# Side-Chain Choices in a Nanobody Against a DNA-(Apurinic or Apyrimidinic Site) Lyase

Target lyase sequence: MELARFVSLFRGRKTPIKSALLNQKLLSGVGNIYADESLFRALVRPRRRAASMTRDQLGRLYQAVQEVLKEAIALGGSSISDYVDSDGEEGFFQLQHRVYGREGEPCLVCKAPVKRVVIAGRSAHYCPKCQK

Starting nanobody sequence: EVQLVESGGGLVQPGGSLRLSCAASGGTFSTGLFGWFRQAPGKEREFVAAIYVGLSVTAYADSVKGRFTISADNSKNTAYLQMNSLKPEDTAVYYCAKARGGRYADWGQGTLVTVSS

A model of the two together, with the target as the first chain:
């Protein structure tokens, strides 16, 4: 998928960007863990409206999603047993988390405490200083 | 949910090549994580290779790296596993799987690959 195609998936969507990333009809197989980790790298808060994202911000998110998936696939692809977090969310691999599951712990970049909120019934983790 | 049908398995001599196909129907192929797994007799199913269709991200098990290549053709809703330099230890039933909700949820029935002289 080219960047332009990726950008078009989110055009006009008023839902939180995290909810759009988790929409399996748009991006199949992106789970809760990978959405949080991607948004951290893109410096975007999970409640940010998808439609409010600029092309530059979506470009950073595009790169972040690819990086997270590539790392996660490379680290955890040896087993058919899925990773399951404390909320019952499943992932394919063990990724070294920068925000996911780290509520109250210091951000690895700026040391601000990682925050947790609930979006559409799922935990979302983010750094309040790094992500906008 | 997607239906997956593997094909291309068979008997091949050591050093030979096969290409496995995984045809998908009933769901979205243009984006998504597809994986190949294999299960040898008396062993647990193990990961072989994965591709995220739409983002061009791939990964391989160390035991097949450099010998196997995973790919996809969106126009045919099909993922492929090109297996070169086959060894007797590659003998297994090969399964294709597609991820949903962060796990490999849709599985094919498998295709047998036998590598023997």
């Amino acid at each position: 998928m080219e960047l332009a195609r990726f950008v078009s998936l989110f055009r006009g969507r008023k839902t939180p960007i995290k909810s759009a990333l988790l929409n399996q009809k748009l991006l199949s197989g992106v789970g809760n863990i990978y959405a949080d980790e991607s948004l951290f790298r893109a410096l975007v808060r999970p409640r940010r409206r998808a439609a409010s994202m600029t092309r530059d911000q979506l470009g950073r998110l595009y790169q972040a999603v690819q990086e997270v998936l590539k790392e996660a696939i490379a680290l955890g692809g040896s087993s058919i047993s899925d990773y399951v977090d404390s909320d019952g969310e499943e992932g394919f691999f063990q990724l070294q988390h920068r925000v996911y599951g780290r509520e109250g712990e210091p951000c690895l970049v700026c040391k601000a405490p990682v925050k947790r909120v609930v979006i559409a019934g799922r935990s979302a983790h983010y750094c309040p200083k790094c992500q906008k | 949910e997607v239906q997956l049908v593997e094909s291309g398995g068979g008997l091949v001599q050591p050093g030979g090549s096969l290409r496995l196909s995984c045809a998908a129907s009933g769901g979205t192929f243009s984006t998504g994580l597809f994986g190949w797994f294999r299960q040898a007799p008396g062993k647990e199913r193990e990961f072989v290779a994965a591709i995220y269709v739409g983002l061009s991200v791939t990964a391989y098990a160390d035991s097949v790296k450099g010998r196997f290549t995973i790919s996809a053709d969106n126009s045919k809703n099909t993922a492929y596993l090109q297996m070169n330099s086959l060894k007797p230890e590659d003998t297994a039933v090969y399964y294709c799987a597609k991820a949903r909700g962060g796990r490999y949820a849709d599985w094919g029935q498998g295709t047998l690959v036998t590598v023997s002289s």

The site centred on a target helix carrying Q66, L69, K70 and I73, flanked by loop residues M1 and S28 and strand residues D82, E90 and F92. The nanobody's CDR2 lay against the helix and loops, CDR3 met the strands, and CDR1 and the framework added hydrophobic contacts. Both chains are numbered sequentially, without an antibody numbering scheme.

All structures and binding effects described here are computed predictions, not experimental findings. Each candidate was made from the best design so far, called the reference, and its mutations were kept only if it improved on that design.

## 1. L33W

The L33W variant was predicted to be a weaker binder than the reference. In the nanobody's CDR1, L33 had packed against target I73 and F92; with tryptophan, no reliable binding pose emerged. The large indole ring may not have fitted between these hydrophobic residues.

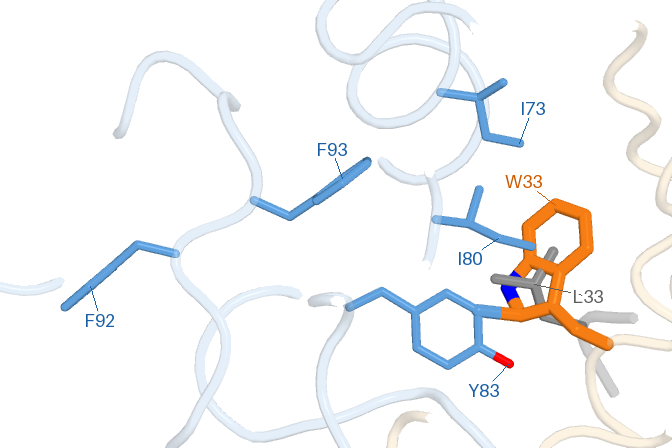
L33W near target I73 and F92, with the old side chain gray, the new one orange and target residues blue. Each close-up shows one of several predicted models, with close polar atoms joined by dashes; the discussion ignores those that don't recur across predictions.

## 2. Y52K

The sequence containing Y52K bound the target more loosely in the model. Y52, in CDR2, had hydrogen-bonded to the target's S28 backbone and packed against S28 and L69. The lysine variant could not be placed with confidence, suggesting that a flexible, charged chain poorly replaced a ring offering both polar and hydrophobic contacts.

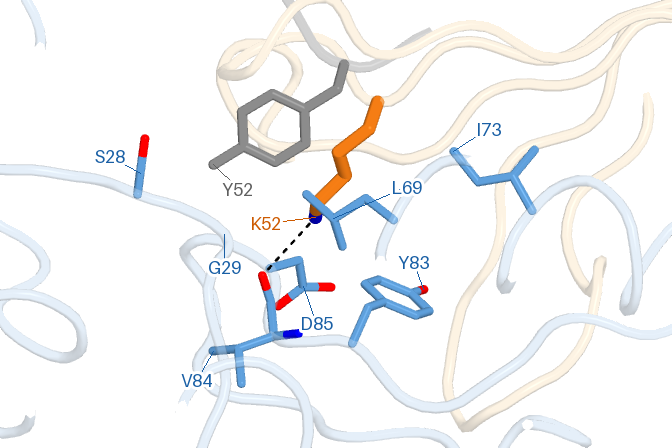
Y52K with target S28, G29, L69 and I73.

## 3. L33H and Y104W

Modelling L33H with Y104W suggested poorer binding. Nanobody L33 and CDR3 residue Y104 had both rested on target F92, and the candidate lacked a dependable pose. A polar histidine might have been ill suited beside target I73 and F92, but this pairing could not separate the two effects.

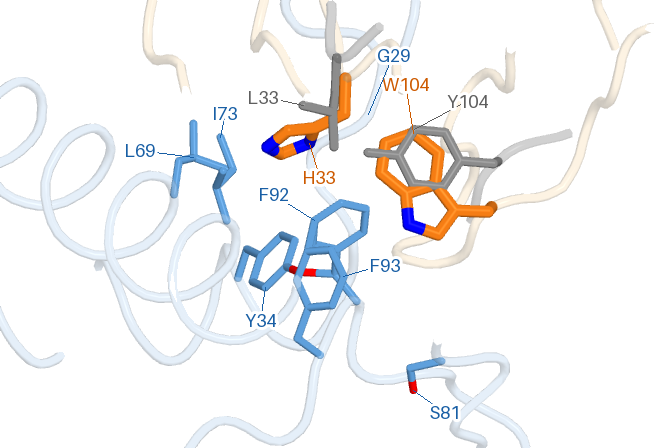
L33H and Y104W near target I73, F92 and F93.

## 4. G32K and A99L

Predicted affinity following G32K and A99L turned out lower. G32 in CDR1 had only grazed target S28, while A99 in CDR3 had packed against target F92. No convincing complex formed. Leucine may have crowded a space that suited alanine, although the added lysine could also have been responsible.

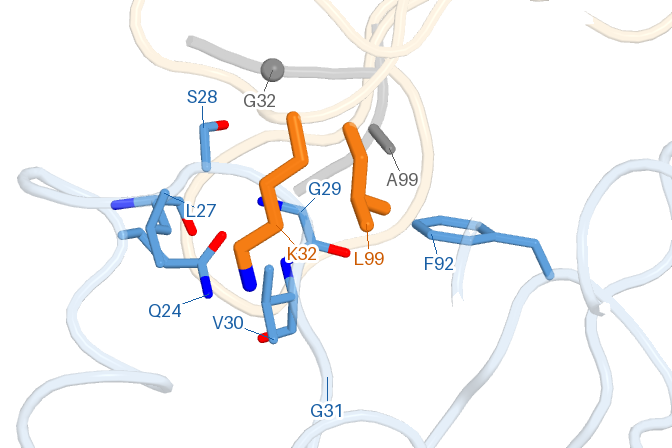
G32K and A99L near target S28, G29 and F92, with the variant laid onto the earlier design's pose.

## 5. G54Y

The nanobody with G54Y was a weaker predicted hit than the reference. G54, in CDR2, had formed a backbone-to-backbone hydrogen bond with target M1. With tyrosine the pose became uncertain, perhaps because so close an approach left little room for an aromatic ring.

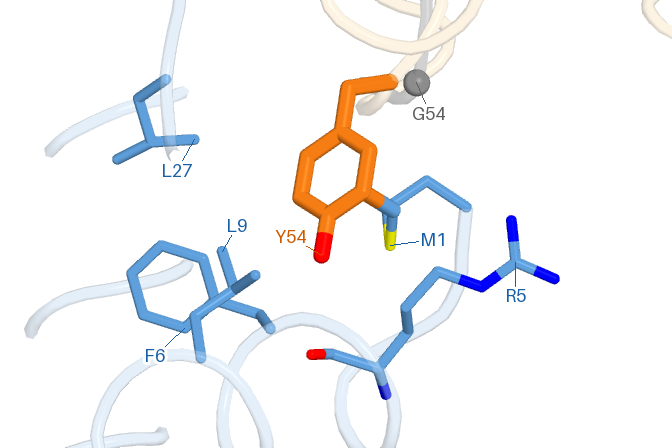
G54Y with target M1, R5, F6 and L27.

## 6. R100Y

The R100Y variant was computed to be roughly equivalent to the reference as a binder. R100 in CDR3 had made no lasting target contact, and tyrosine merely brushed target Q24, S28 and G29. Such glancing contact apparently added little, and arginine was retained.

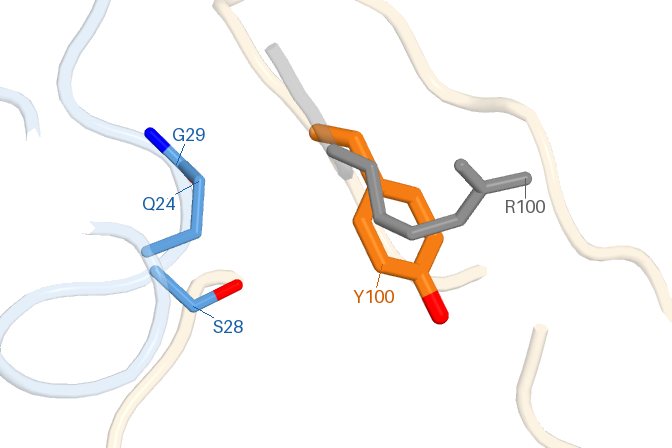
R100Y with target Q24, S28 and G29.

## 7. G54S and Y104W

The sequence containing G54S and Y104W was predicted to bind about as tightly as the reference, and was set aside. The nanobody's small S54 preserved the backbone hydrogen bond to target M1, whereas W104 gave up tyrosine's packing on target F92 without finding a stable partner. This tolerance of Y104W pointed to L33H as the likelier problem in candidate 3.

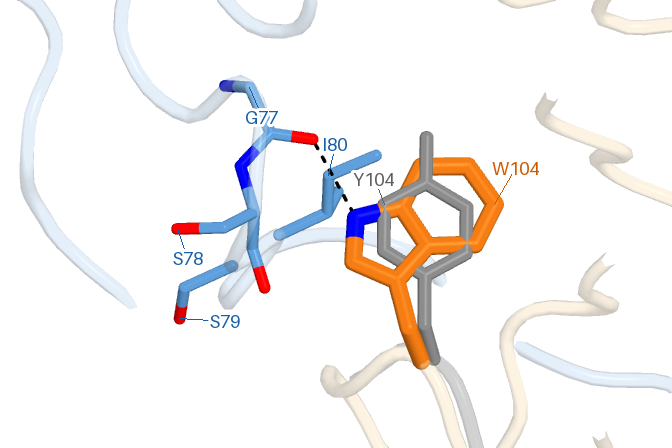
Y104W near target G77 and I80, with the old binder laid onto the new pose.

## 8. G32L and V57E

Modelling G32L with V57E suggested poorer binding. Nanobody G32 had lightly touched target S28, and V57 in CDR2 had packed against target Q66 and K70. No trustworthy pose remained. Glutamate might have been expected to pair with K70, but losing a compact nonpolar contact may have cost more; G32L was not assessed separately.

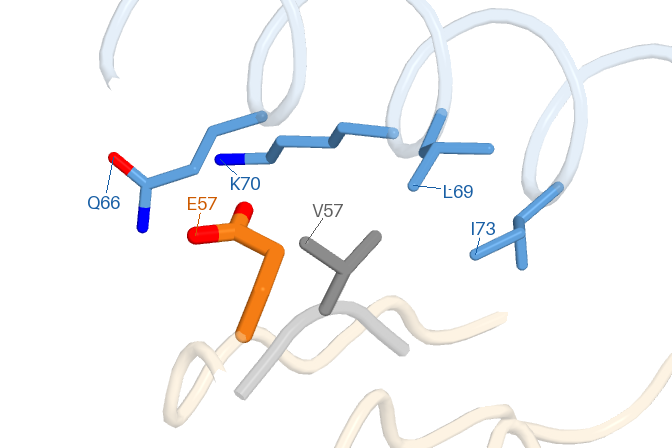
V57E with target Q66, L69, K70 and I73.

## 9. L55Q and R103Y

Computed affinity following L55Q and R103Y came out lower, and the pose was unresolved. L55 in CDR2 had packed against target Y62, while R103 in CDR3 had contacted target D82 and formed a salt bridge with E90. Making the first polar and removing the charge from the second were both plausible causes.

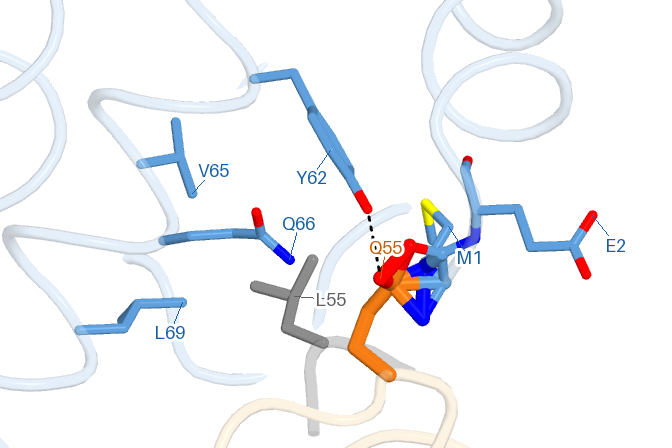
L55Q with target M1, Y62, V65 and Q66.

## 10. L33V and G54P

The nanobody with L33V and G54P was a stronger predicted hit and became the reference. Its V33 kept leucine's contacts with target I73 and F92, while P54 no longer held target M1 steadily. The pose shifted: nanobody Y52 gained packing and a backbone hydrogen bond at target G29, and framework F37 reached target G77. The nanobody lost its K98 hydrogen bond to target S28 and its Y104 packing on target F92.

A shorter side chain and a stiffer loop may have allowed better seating, but neither mutation could be credited alone.

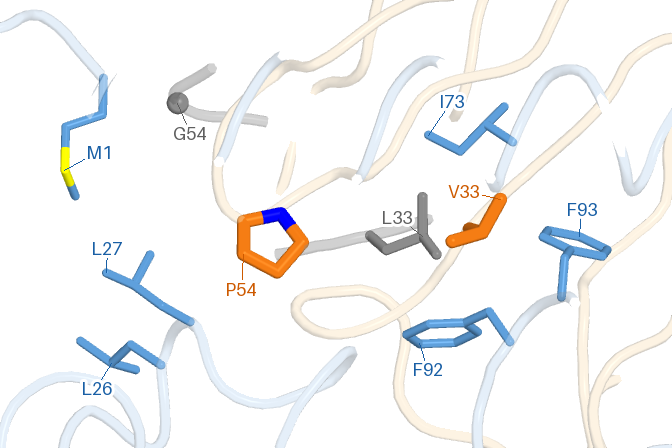
L33V and G54P with target M1, L27, I73 and F92.

## 11. A50G

The A50G variant was predicted to be a stronger binder and became the new reference. Position 50, in CDR2, only skimmed target I73 before and after, but framework F47 now packed against I73. Removing a methyl group probably let the helix settle closer to that aromatic neighbour.

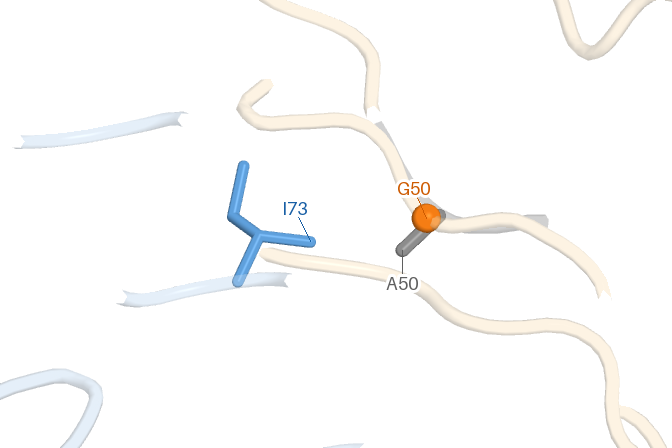
A50G beside target I73.

## 12. T31R and S56R

The sequence containing T31R and S56R bound with about the same modelled tightness, so neither mutation was kept. In CDR1, R31 packed on target S28 as threonine had; in CDR2, position 56 still lacked a consistent partner. Nanobody V33 and Y52 lost contact with target F92, and A99 with target F93. Neither added charge found a salt bridge.

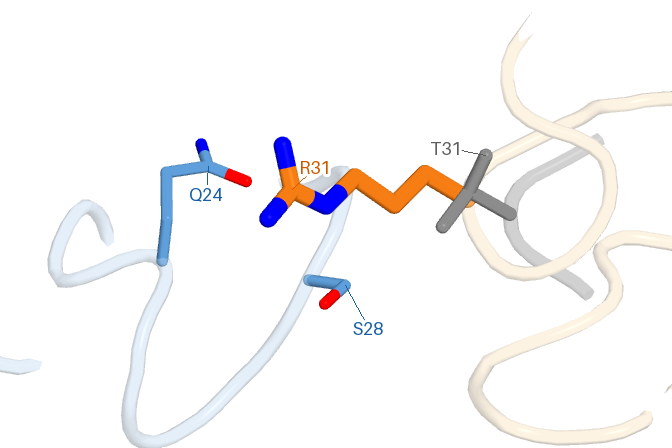
T31R with target Q24 and S28.

## 13. V57M and T58D

Modelling V57M with T58D suggested poorer binding. Nanobody V57 had packed against target Q66, L69 and K70, but methionine retained only Q66 and L69. The neighbouring aspartate, like threonine before it, scarcely reached target K70. As in candidate 8, replacing valine and adding an acid near this lysine brought no predicted benefit, perhaps because short, branched valine fitted the helix better.

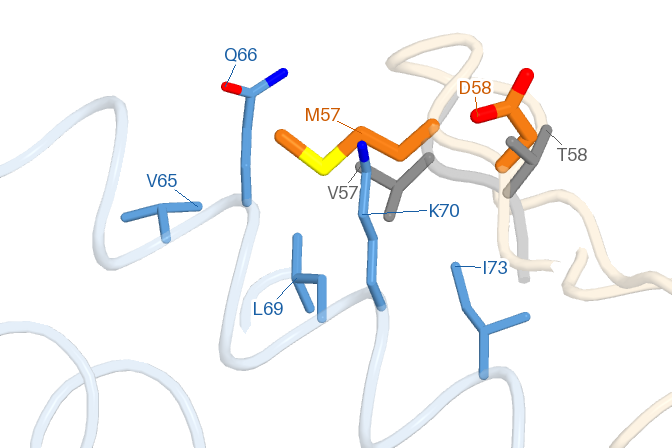
V57M and T58D with target Q66, L69 and K70.

## 14. A99L and Y104I

Predicted affinity following A99L and Y104I turned out lower. Nanobody L99 lost alanine's packing on target F93, and I104 exchanged tyrosine's contacts with target G76 and F93 for I80. Framework F37 and W107 also reached target I80, but nanobody Y52 lost target F92, and R103 lost its salt bridge to target D82. CDR3 appeared to have been reseated less favorably. A99L had now featured in two weaker predictions, though never alone.

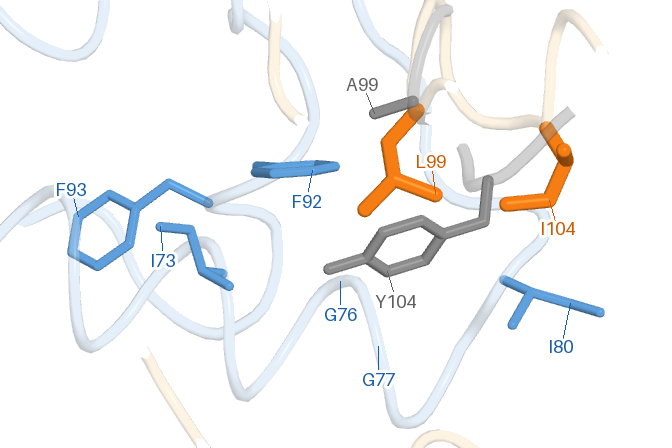
A99L and Y104I with target G76, I80, F92 and F93.

## 15. F29S and G102F

The nanobody with F29S and G102F was a stronger predicted hit and took over as the reference. Position 29 in CDR1 made no sustained target contact in either form. In CDR3, G102 had formed a backbone hydrogen bond with target G91; phenylalanine instead packed against target Y34, L69, A72, I73 and F92. Filling this hydrophobic pocket was the likeliest source of the gain, although F29S may have contributed indirectly.

Nanobody Y52, V57 and Y104 gained packing on target S28, I73 and G77, respectively. Meanwhile V33 and Y52 left target F92, and A99 left target F93.

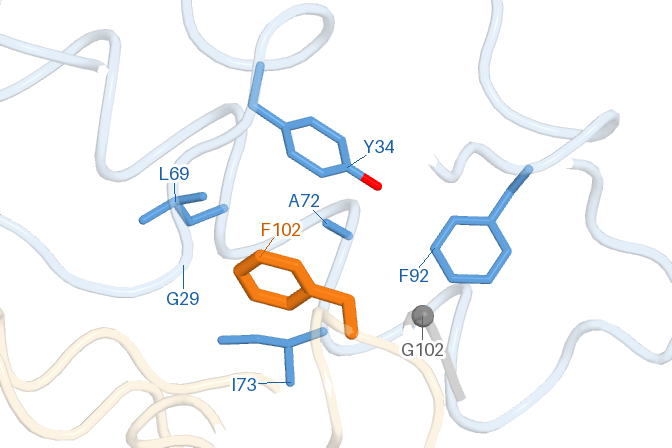
G102F with target Y34, L69, A72, I73 and F92, with the old binder laid onto the new pose.

## 16. R100G and R103L

The variant with R100G and R103L was predicted to be a weaker binder. Both CDR3 arginines had lain at the edge of contact with target E90, and R103 with D82 too. Glycine made no stable contact, and leucine only grazed E90. These faint contacts explained little, but losing positive charge near the acids, or loosening the loop with glycine, may have mattered.

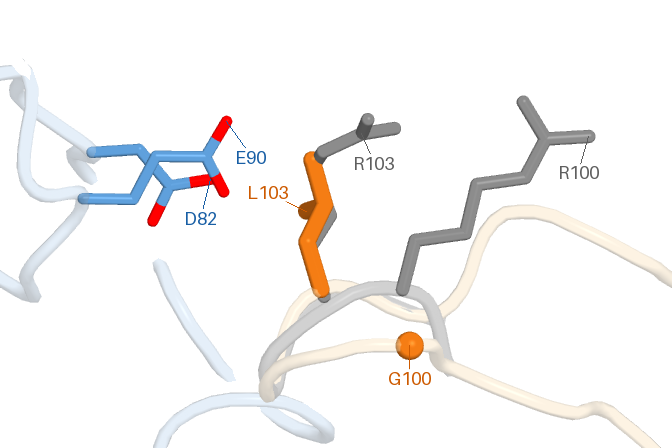
R100G and R103L with target D82 and E90.

## 17. G32Y and Y104F

The sequence containing G32Y and Y104F bound more tightly in the model and became the reference. Nanobody Y32 packed on target G29, where glycine had only brushed S28. F104 kept tyrosine's packing on target G76 and G77 but lost its hydrogen bond to the I73 backbone. Nanobody F47 also lost contact with target A74, and V57 with target I73.

Glycines expose backbone on which a flat ring can lie, which may explain the appeal of both aromatics. Their separate contributions remained unknown, but position 32 evidently had room for a large side chain.

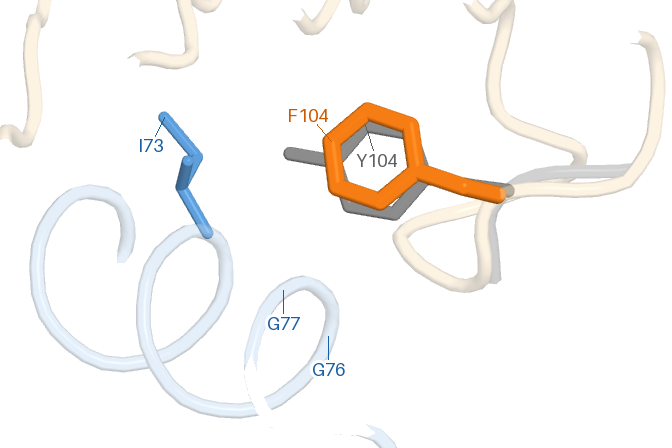
Y104F with target I73, G76 and G77.

## The final design

Candidate 17 was the best overall, with a confidently modelled interface and far better predicted binding than the start. It carried F29S, G32Y, L33V, A50G, G54P, G102F and Y104F.

Final nanobody sequence: EVQLVESGGGLVQPGGSLRLSCAASGGTSSTYVFGWFRQAPGKEREFVAGIYVPLSVTAYADSVKGRFTISADNSKNTAYLQMNSLKPEDTAVYYCAKARGFRFADWGQGTLVTVSS

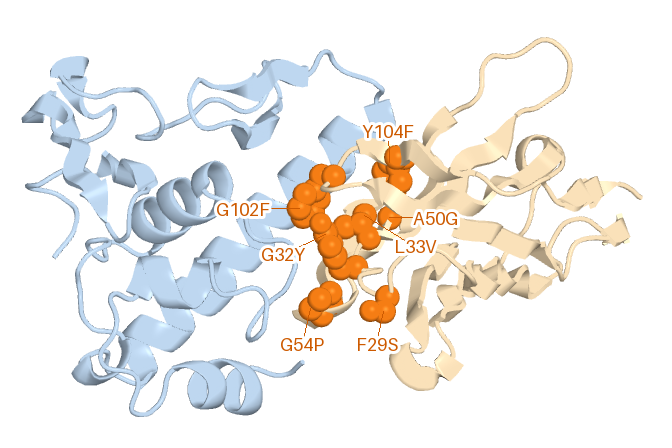
The final complex, with the target pale blue, the nanobody pale orange and side chains that differ from the start shown as orange spheres.

## What this target wants from a binder

The predictions favored hydrophobic coverage of the target helix and its adjoining pocket. Nanobody F102 sat among target Y34, L69, A72, I73 and F92, while aromatic F37, F47 and F104 covered the helix around I73, G76 and G77. Compact V57 lay against target Q66, L69 and K70, and A59 against I73.

Along the target's loops, the predictions favored nanobody Y52 for packing and hydrogen bonding at S28, Y32 against G29, and nonpolar L55 against M1 and L27. Nanobody P54 regained the backbone hydrogen bond to target M1 in the final model. A positive side chain at nanobody position 103 complemented target D82.

Small residues were preferred at nanobody positions 33, 50 and 54, and the clearest predicted penalties came from tryptophan at 33, lysine at 52 and tyrosine at 54. Paired mutations argued more tentatively against enlarging A99, replacing V57 or removing the charge of R103. Adding charge simply to face the target, without a well-placed partner, brought no predicted gain.